# Designing a nanobody against a Sphingomonadales VOC domain protein

The target is a VOC domain-containing protein from Sphingomonadales, and the sequence used may represent just one domain. The binding site spans a helix, the loop and strands that follow it, and a few residues from later in the chain. The binder is a 115-residue nanobody (VHH).

Target sequence: MAALLAGNSVDVGIVTNNEDAMIGFYCGILGLSLAGEATLPNGARIRRIACGQSVLRLYIPPSPVQPRPDEHWSAVAGLRYCAMRIDNLATVVDDCRREGVTIVQDVVEPRAGVSAALIADPDGNVIELMQVGNGKQQAE

Starting nanobody: QVQLQESGGGLVQAGGSLRLSCAASGSIGSRYAMTWYRQAPGKQREWVATMNINNGTNYASSVEGRFTLSRDNAKNTVYLQMNSLKPEDTAVYYCNLIYGPNVYWGQGTQVTVSS

Predicted complex (target, then binder):
Amino acid sequence: MAALLAGNSVDVGIVTNNEDAMIGFYCGILGLSLAGEATLPNGARIRRIACGQSVLRLYIPPSPVQPRPDEHWSAVAGLRYCAMRIDNLATVVDDCRREGVTIVQDVVEPRAGVSAALIADPDGNVIELMQVGNGKQQAE
Amino acid sequence: QVQLQESGGGLVQAGGSLRLSCAASGSIGSRYAMTWYRQAPGKQREWVATMNINNGTNYASSVEGRFTLSRDNAKNTVYLQMNSLKPEDTAVYYCNLIYGPNVYWGQGTQVTVSS
């Protein structure tokens, strides 16, 4: 029996020891919205960050856990990056650079009509920012 | 450096109202988010409500319908209007500012609701 999906999106869970820096990155710099918080019975906390129909779930364990090994995202098998489609790629990358965000790969055009960059959050998780088409850039 | 100052706390009888303010110092413009938390003695800090950069608001279920956020960007201030207060709302209330890469915390203001 196959799973009967009740929704049309996939959420992403990110375990972090570094709550404030991660919130600053996703919500302060990228401007994504906080959409709720919960404390679990074991004392862990979940911060929900809306990204379109998906939710980035920051899981803050009740005690610090082992950090992820520092490896290039394409060198180790597994879930290695998330992608967000945005309409103001150049502006967001400029803002990220100004704020000291790690730019893993600057803006490139891997194929006609598609531009992309790779950035890293404070824990080193890779986020692909992708723009399709030549849409007009919106201020902020 | 950004600093936060909460105000508006105090003692109120059950069913009463208070308005908390969280004012940010410095030149931060309008691109920030602000969250209220509360902590009662012996309990974990509890999320109360968030005003996001896009002026969207989210509330914990325990306060929805009774508490309302508003913002005055000219004063870099977010308000928490608390109506229909209950003794269980007694806590120190903290504001939290998200601005650029950083998160800032206020010192807290005491709210006490007597029965």
């Amino acid at each position: 029996m196959a799973a009967l999906l009740a929704g049309n999106s996939v959420d992403v869970g990110i375990v972090t020891n570094n709550e404030d820096a991660m919130i600053g990155f996703y919500c302060g710099i990228l401007g994504l919205s906080l959409a709720g918080e919960a404390t679990l019975p074991n004392g862990a906390r979940i911060r929900r960050i809306a990204c379109g129909q998906s939710v980035l779930r920051l899981y803050i364990p009740p005690s610090p856990v082992q950090p992820r090994p520092d490896e290039h995202w394409s060198a180790v098998a597994g879930l290695r990056y998330c992608a967000m489609r945005i309409d103001n790629l150049a502006t967001v990358v400029d803002d990220c650079r100004r704020e000291g965000v790690t730019i893993v790969q600057d803006v490139v055009e891997p194929r006609a009509g598609v531009s992309a960059a790779l950035i890293a959050d404070p824990d080193g998780n890779v986020i692909e920012l992708m723009q399709v088409g030549n849409g007009k850039q919106q201020a902020e | 450096q950004v600093q936060l100052q909460e105000s508006g706390g105090g003692l109120v009888q059950a069913g009463g109202s208070l308005r908390l303010s969280c004012a940010a110092s410095g030149s931060i413009g309008s691109r920030y988010a602000m969250t209220w938390y509360r902590q009662a003695p012996g309990k974990q800090r509890e999320w109360v409500a968030t005003m996001n950069i896009n002026n969207g608001t989210n509330y914990a279920s325990s306060v929805e319908g009774r508490f309302t956020l508003s913002r005055d960007n000219a004063k870099n201030t977010v308000y928490l209007q608390m109506n229909s207060l209950k003794p269980e709302d007694t806590a120190v209330y903290y504001c939290n500012l998200i601005y650029g890469p950083n998160v800032y915390w206020g010192q807290g203001t005491q709210v006490t609701v007597s029965s």

All structures and outcomes here come from computer prediction, not measurement, and real binding may differ. Numbering is sequential along each chain and follows no antibody scheme. Every substitution is in the nanobody, and each round is compared with the current lead, initially the starting design.

## Round 1: Pro101→Trp

Pro101→Trp, in CDR3, is expected to enhance affinity. Proline touches only the target's Ile29. Tryptophan keeps that contact, reaches target Phe25 and Val101, and hydrogen-bonds to the backbone of target Glu99. Its broad ring and NH donor seem well suited to a hydrophobic patch with a polar edge. The variant becomes the current lead.

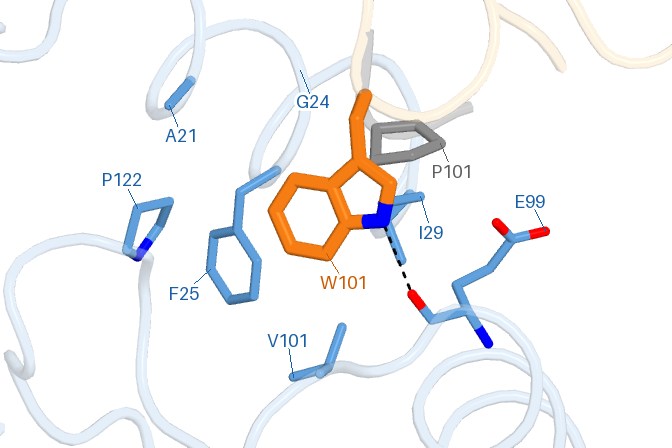
Pro101→Trp near target Phe25, Ile29, Glu99 and Val101, with the old side chain gray, the new one orange and target residues blue. Each close-up shows one of several predicted models, with close polar atoms joined by dashes; the text follows the consensus of the predictions, so the two can differ.

## Round 2: Ile98→Tyr

With Ile98→Tyr, also in CDR3, predicted affinity falls sharply. Isoleucine sits against the target's Ile23, Cys27 and Leu34, whereas the tyrosine variant cannot be placed reliably on the target. The ring may be too bulky for this hydrophobic spot. Ile98 stays.

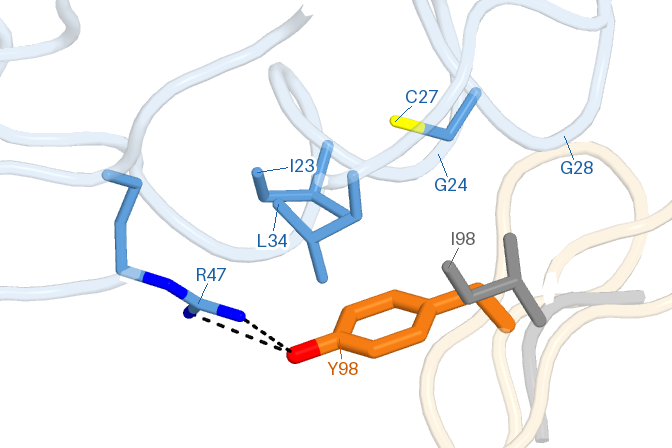
Ile98→Tyr beside target Ile23, Cys27 and Leu34.

## Round 3: Arg31→Tyr, Ile98→Ala and Val103→Met

Together, Arg31→Tyr, Ile98→Ala and Val103→Met are computed to be strongly unfavorable. In the current lead, CDR1's Arg31 bonds to the backbone of target Ile29 and pairs with target Asp95, while CDR3's Val103 meets target Asp20 and Ile23. No dependable complex emerges for the variant. Losing a charge and shrinking the hydrophobic side chain at 98 could both matter, but the effects cannot be separated.

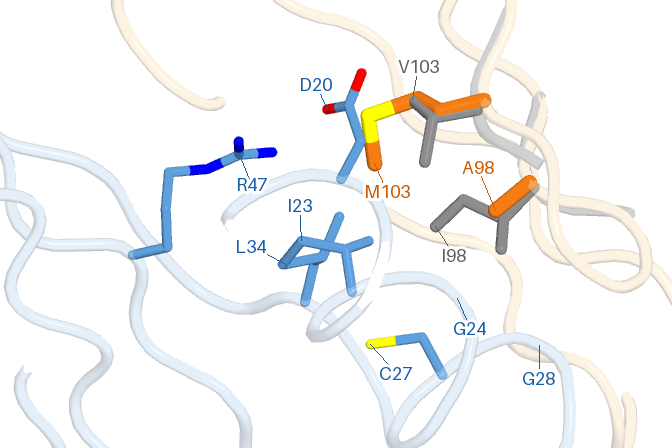
Ile98→Ala and Val103→Met, overlaid on the earlier design's pose, near target Asp20, Ile23, Cys27 and Leu34.

## Round 4: Thr50→Val, Gly100→Ser and Trp101→Tyr

The predicted effect of Thr50→Val, Gly100→Ser and Trp101→Tyr is negative. In CDR2, valine still touches target Leu34 but loses threonine's hydrogen bond to that residue's backbone and its contact with target Ser33. Tyr101 keeps target Phe25 and Ile29 and meets Pro122, giving up Val101 and the Glu99 backbone bond. Ser100, in CDR3, gains a hydrogen bond to target Glu99. The losses apparently outweigh the gains, and the set is dropped.

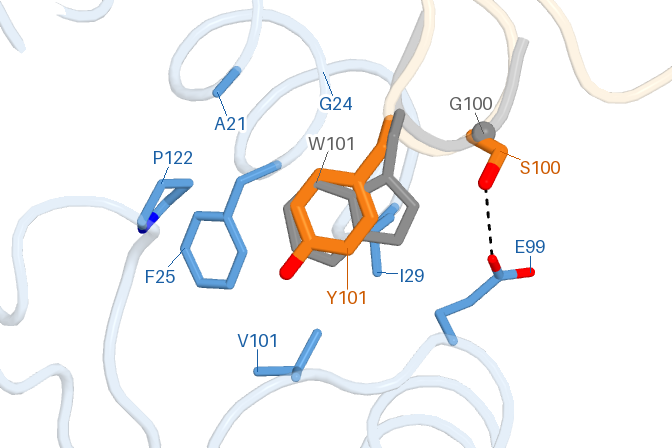
Trp101→Tyr and Gly100→Ser near target Phe25, Ile29, Glu99 and Pro122.

## Round 5: Thr50→Leu, Trp101→Leu and Val103→His

Combining Thr50→Leu, Trp101→Leu and Val103→His is expected to reduce affinity greatly. The binding geometry becomes too uncertain to interpret. Leucine cannot supply the side-chain hydrogen bonds that Thr50 and Trp101 make to the target backbone, which may contribute, although His103 could also be responsible.

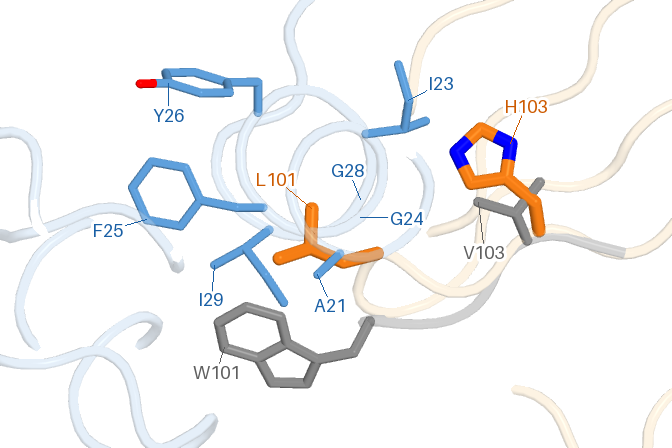
Trp101→Leu and Val103→His, superimposed on the earlier design's pose, near target Ile23, Phe25 and Ile29.

## Round 6: Thr35→Val

Predicted affinity rises with Thr35→Val in CDR1. Threonine only grazes the target's Leu34, while valine rests against it. Exchanging a hydroxyl for a methyl preserves the shape and probably gives the leucine a better nonpolar neighbor. Although the nanobody's Arg31 loses its bond to the target Ile29 backbone, this variant becomes the current lead.

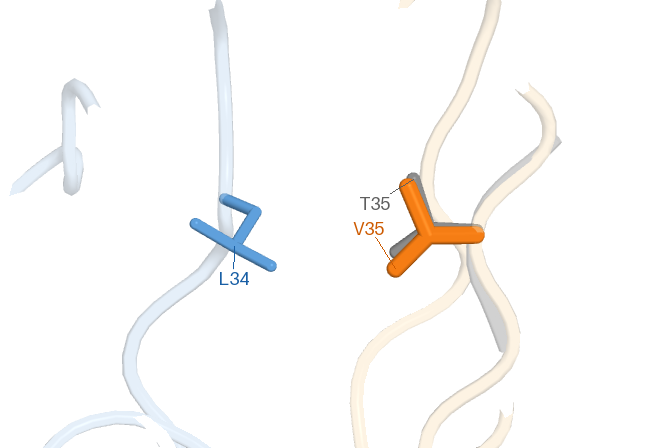
Thr35→Val next to target Leu34.

## Round 7: Ile53→Lys

Ile53→Lys, in CDR2, leaves predicted affinity essentially unchanged. Lysine retains isoleucine's contact with target Gly31, adds Gly28, and hydrogen-bonds to the backbones of target Gly28 and Ile29. Elsewhere, the nanobody's Gln44 loses a backbone bond to target Thr39, and its Ile98 loses target Leu34. These changes may cancel, and the substitution is not adopted here.

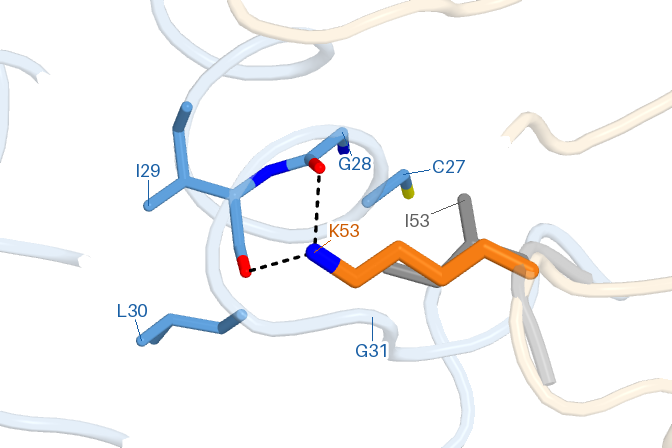
Ile53→Lys beside target Gly28, Ile29 and Gly31.

## Round 8: Val103→Ala

Val103→Ala is computed to be about neutral. Alanine gives up valine's contacts with target Asp20 and Ile23, and the nanobody's Ile98 also loses touch with Ile23. Valine's packing therefore seems to contribute little, but the current lead keeps it.

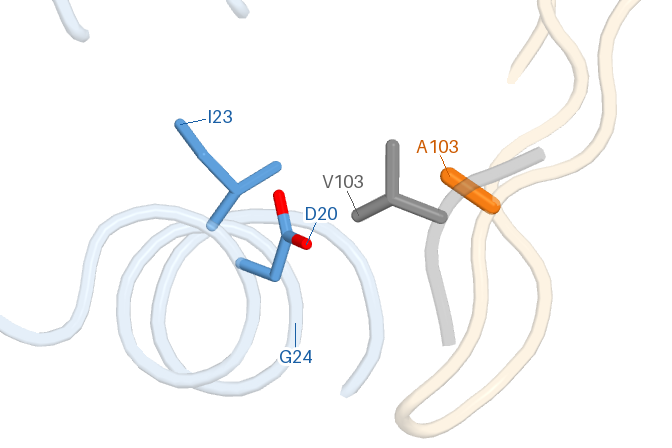
Val103→Ala near target Asp20 and Ile23.

## Round 9: Thr50→Ser, Ile98→Ala and Trp101→Tyr

For Thr50→Ser, Ile98→Ala and Trp101→Tyr, the predicted effect is strongly negative, and no trustworthy pose is found. All three side chains shrink, which plausibly removes packing around target Ser33, Leu34 and Val101 at once. No single substitution can be blamed.

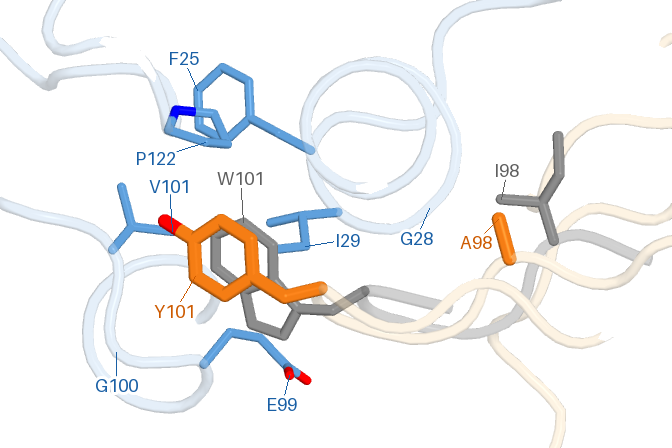
Trp101→Tyr and Ile98→Ala with target Phe25, Ile29, Glu99 and Val101.

## Round 10: Ile98→Leu

Ile98→Leu is expected to reduce affinity substantially. Leucine keeps the target's Ile23 but loses Cys27 and Leu34, and the nanobody's Val103 also loses Ile23. Since leucine and isoleucine are isomers of similar hydrophobicity, the position of the branch appears to matter. Ile98 is retained.

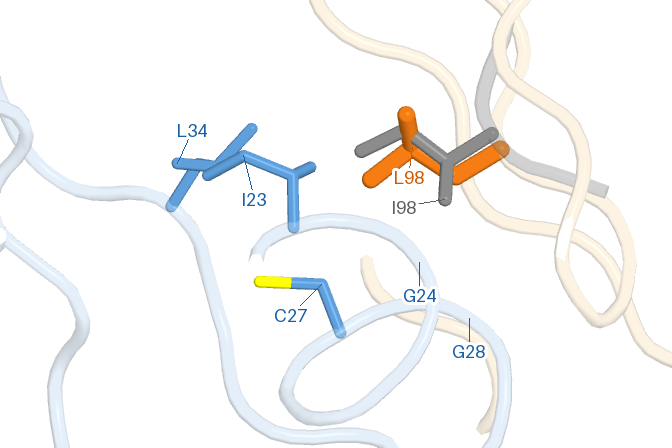
Ile98→Leu among target Ile23, Cys27 and Leu34.

## Round 11: Arg31→Tyr, Ile98→Phe and Val103→Lys

Predicted affinity drops steeply with Arg31→Tyr, Ile98→Phe and Val103→Lys, and the complex is not modelled with confidence. Tyrosine cannot replace Arg31's salt bridge to target Asp95, and lysine brings a charge to a position beside target Ile23. Earlier rounds cast suspicion on Phe98, but it is not tested alone.

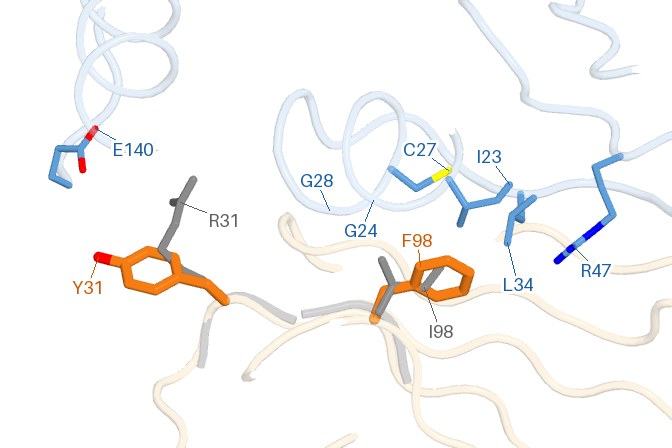
Ile98→Phe and Arg31→Tyr, placed on the earlier design's pose, with target Ile23, Cys27, Leu34 and Glu140.

## Round 12: Ile98→Tyr

On the current lead, which now carries Val35, Ile98→Tyr is again computed to be highly unfavorable. This time the contacts can be read: tyrosine touches target Ile23 and Leu34 and hydrogen-bonds to target Arg47, but misses Cys27. The nanobody's Tyr37, Gln44 and Val103 also lose interactions. The ring seems to disturb the wider fit more than its new bond can repay.

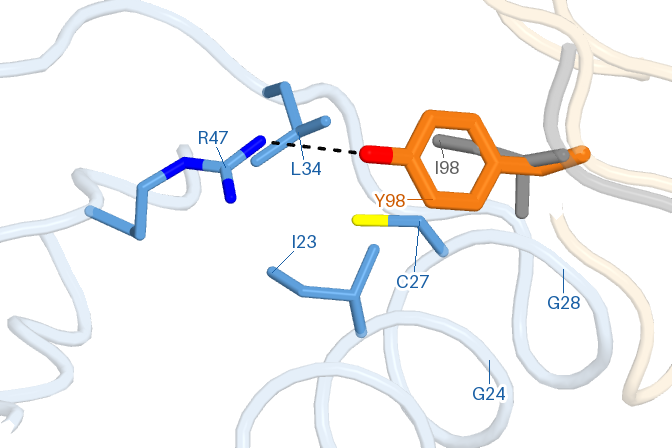
Ile98→Tyr with target Ile23, Cys27, Leu34 and Arg47.

## Round 13: Asn58→Arg

Asn58→Arg, in CDR2, has no appreciable predicted effect. A hydrogen bond to target Ser33 is traded for contact with target Ala50, and the nanobody's Arg31 regains its bond to the target Ile29 backbone. The exchange looks even, and Asn58 stays.

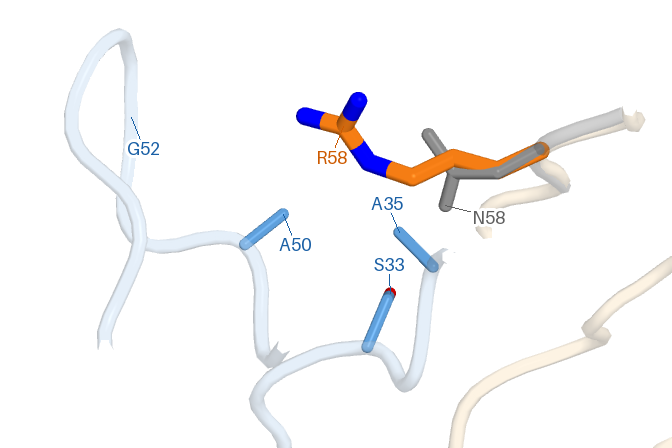
Asn58→Arg near target Ser33 and Ala50.

## Round 14: Gly100→Asp

The predicted effect of Gly100→Asp is large and negative. Glycine only brushes target Gly24, Gly28 and Ile29, whereas aspartate puts a negative charge near target Glu99. Repulsion is the likely cause, and the nanobody's Ile98 also loses target Leu34. The substitution is discarded.

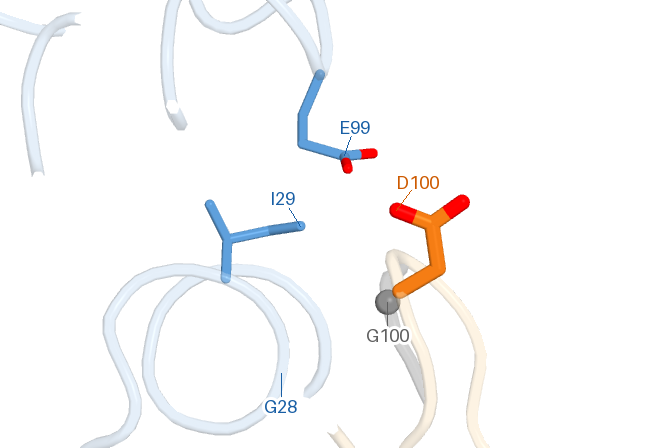
Gly100→Asp near target Gly28, Ile29 and Glu99.

## Round 15: Ile53→Lys, Thr57→Leu and Gly100→Arg

Ile53→Lys, Thr57→Leu and Gly100→Arg are together computed to be favorable. Arg100 lies against target Glu99 and forms a salt bridge with it. Lys53 again bonds to the backbones of target Gly28 and Ile29, while CDR2 position 57 makes no lasting target contact before or after. Because Lys53 alone is neutral and Asp100 is unfavorable in the predictions, the salt bridge is a plausible explanation, though it is not isolated. All three substitutions enter the current lead.

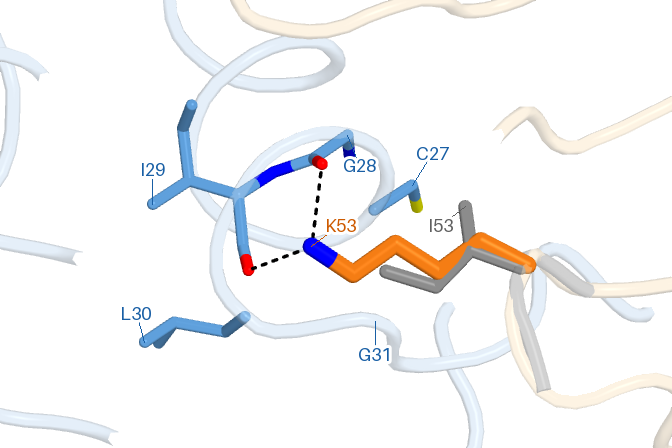
Ile53→Lys with target Gly28, Ile29 and Gly31.

## Round 16: Asn96→Gln, Ile98→Leu and Arg100→Tyr

With Asn96→Gln, Ile98→Leu and Arg100→Tyr, predicted affinity falls markedly. CDR3 position 96 remains in only marginal contact with target Leu34 and Arg47. Leu98 again loses target Cys27 and Leu34, and Tyr100 touches target Ile29 and Glu99 but cannot form the salt bridge. Leu98 alone produces a large predicted loss in round 10, so the cost of the other two is unclear. None is kept.

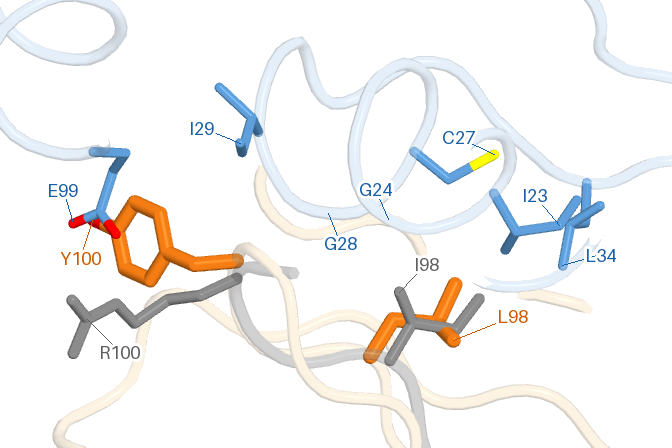
Ile98→Leu and Arg100→Tyr near target Ile23, Cys27, Leu34 and Glu99.

## The final design

The best design overall comes from round 15 and carries Thr35→Val, Ile53→Lys, Thr57→Leu, Gly100→Arg and Pro101→Trp. Its interface is modelled with confidence, and its predicted binding is far better than that of the starting nanobody.

Final nanobody: QVQLQESGGGLVQAGGSLRLSCAASGSIGSRYAMVWYRQAPGKQREWVATMNKNNGLNYASSVEGRFTLSRDNAKNTVYLQMNSLKPEDTAVYYCNLIYRWNVYWGQGTQVTVSS

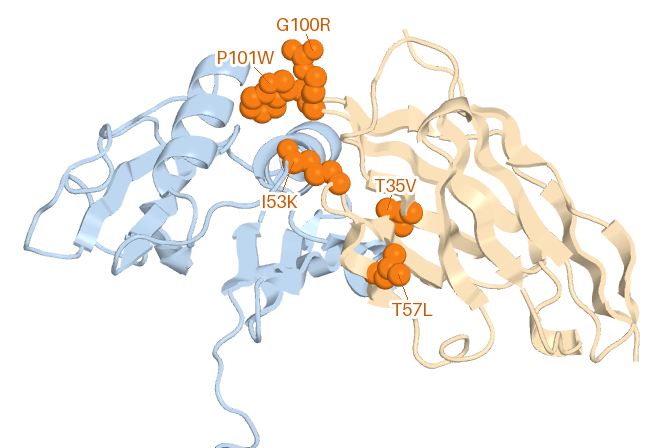
The final complex, with the target pale blue, the nanobody pale orange and side chains that differ from the start as orange spheres.

## What this target wants from a binder

The predictions favor a closely fitted hydrophobic center: isoleucine at nanobody position 98 against target Ile23, Cys27 and Leu34, and valine at 35 beside the same leucine. At 101 they favor tryptophan, which covers target Phe25, Ile29 and Val101 while bonding to the Glu99 backbone.

Around this center, they support a positive side chain at 100, facing target Glu99, and retaining Thr50 for its bond to the target Leu34 backbone, though both conclusions rest partly on combined substitutions. Nanobody framework residues Tyr37, Gln44, Arg45 and Trp47 contact the target strands but are never varied. There is more freedom at nanobody positions 53, 58 and 103, where lysine, arginine and alanine, respectively, are each tolerated.

The predictions argue most clearly against an acidic residue at 100 and against replacing Ile98, whether with a tyrosine that offers an extra hydrogen bond or with the very similar leucine.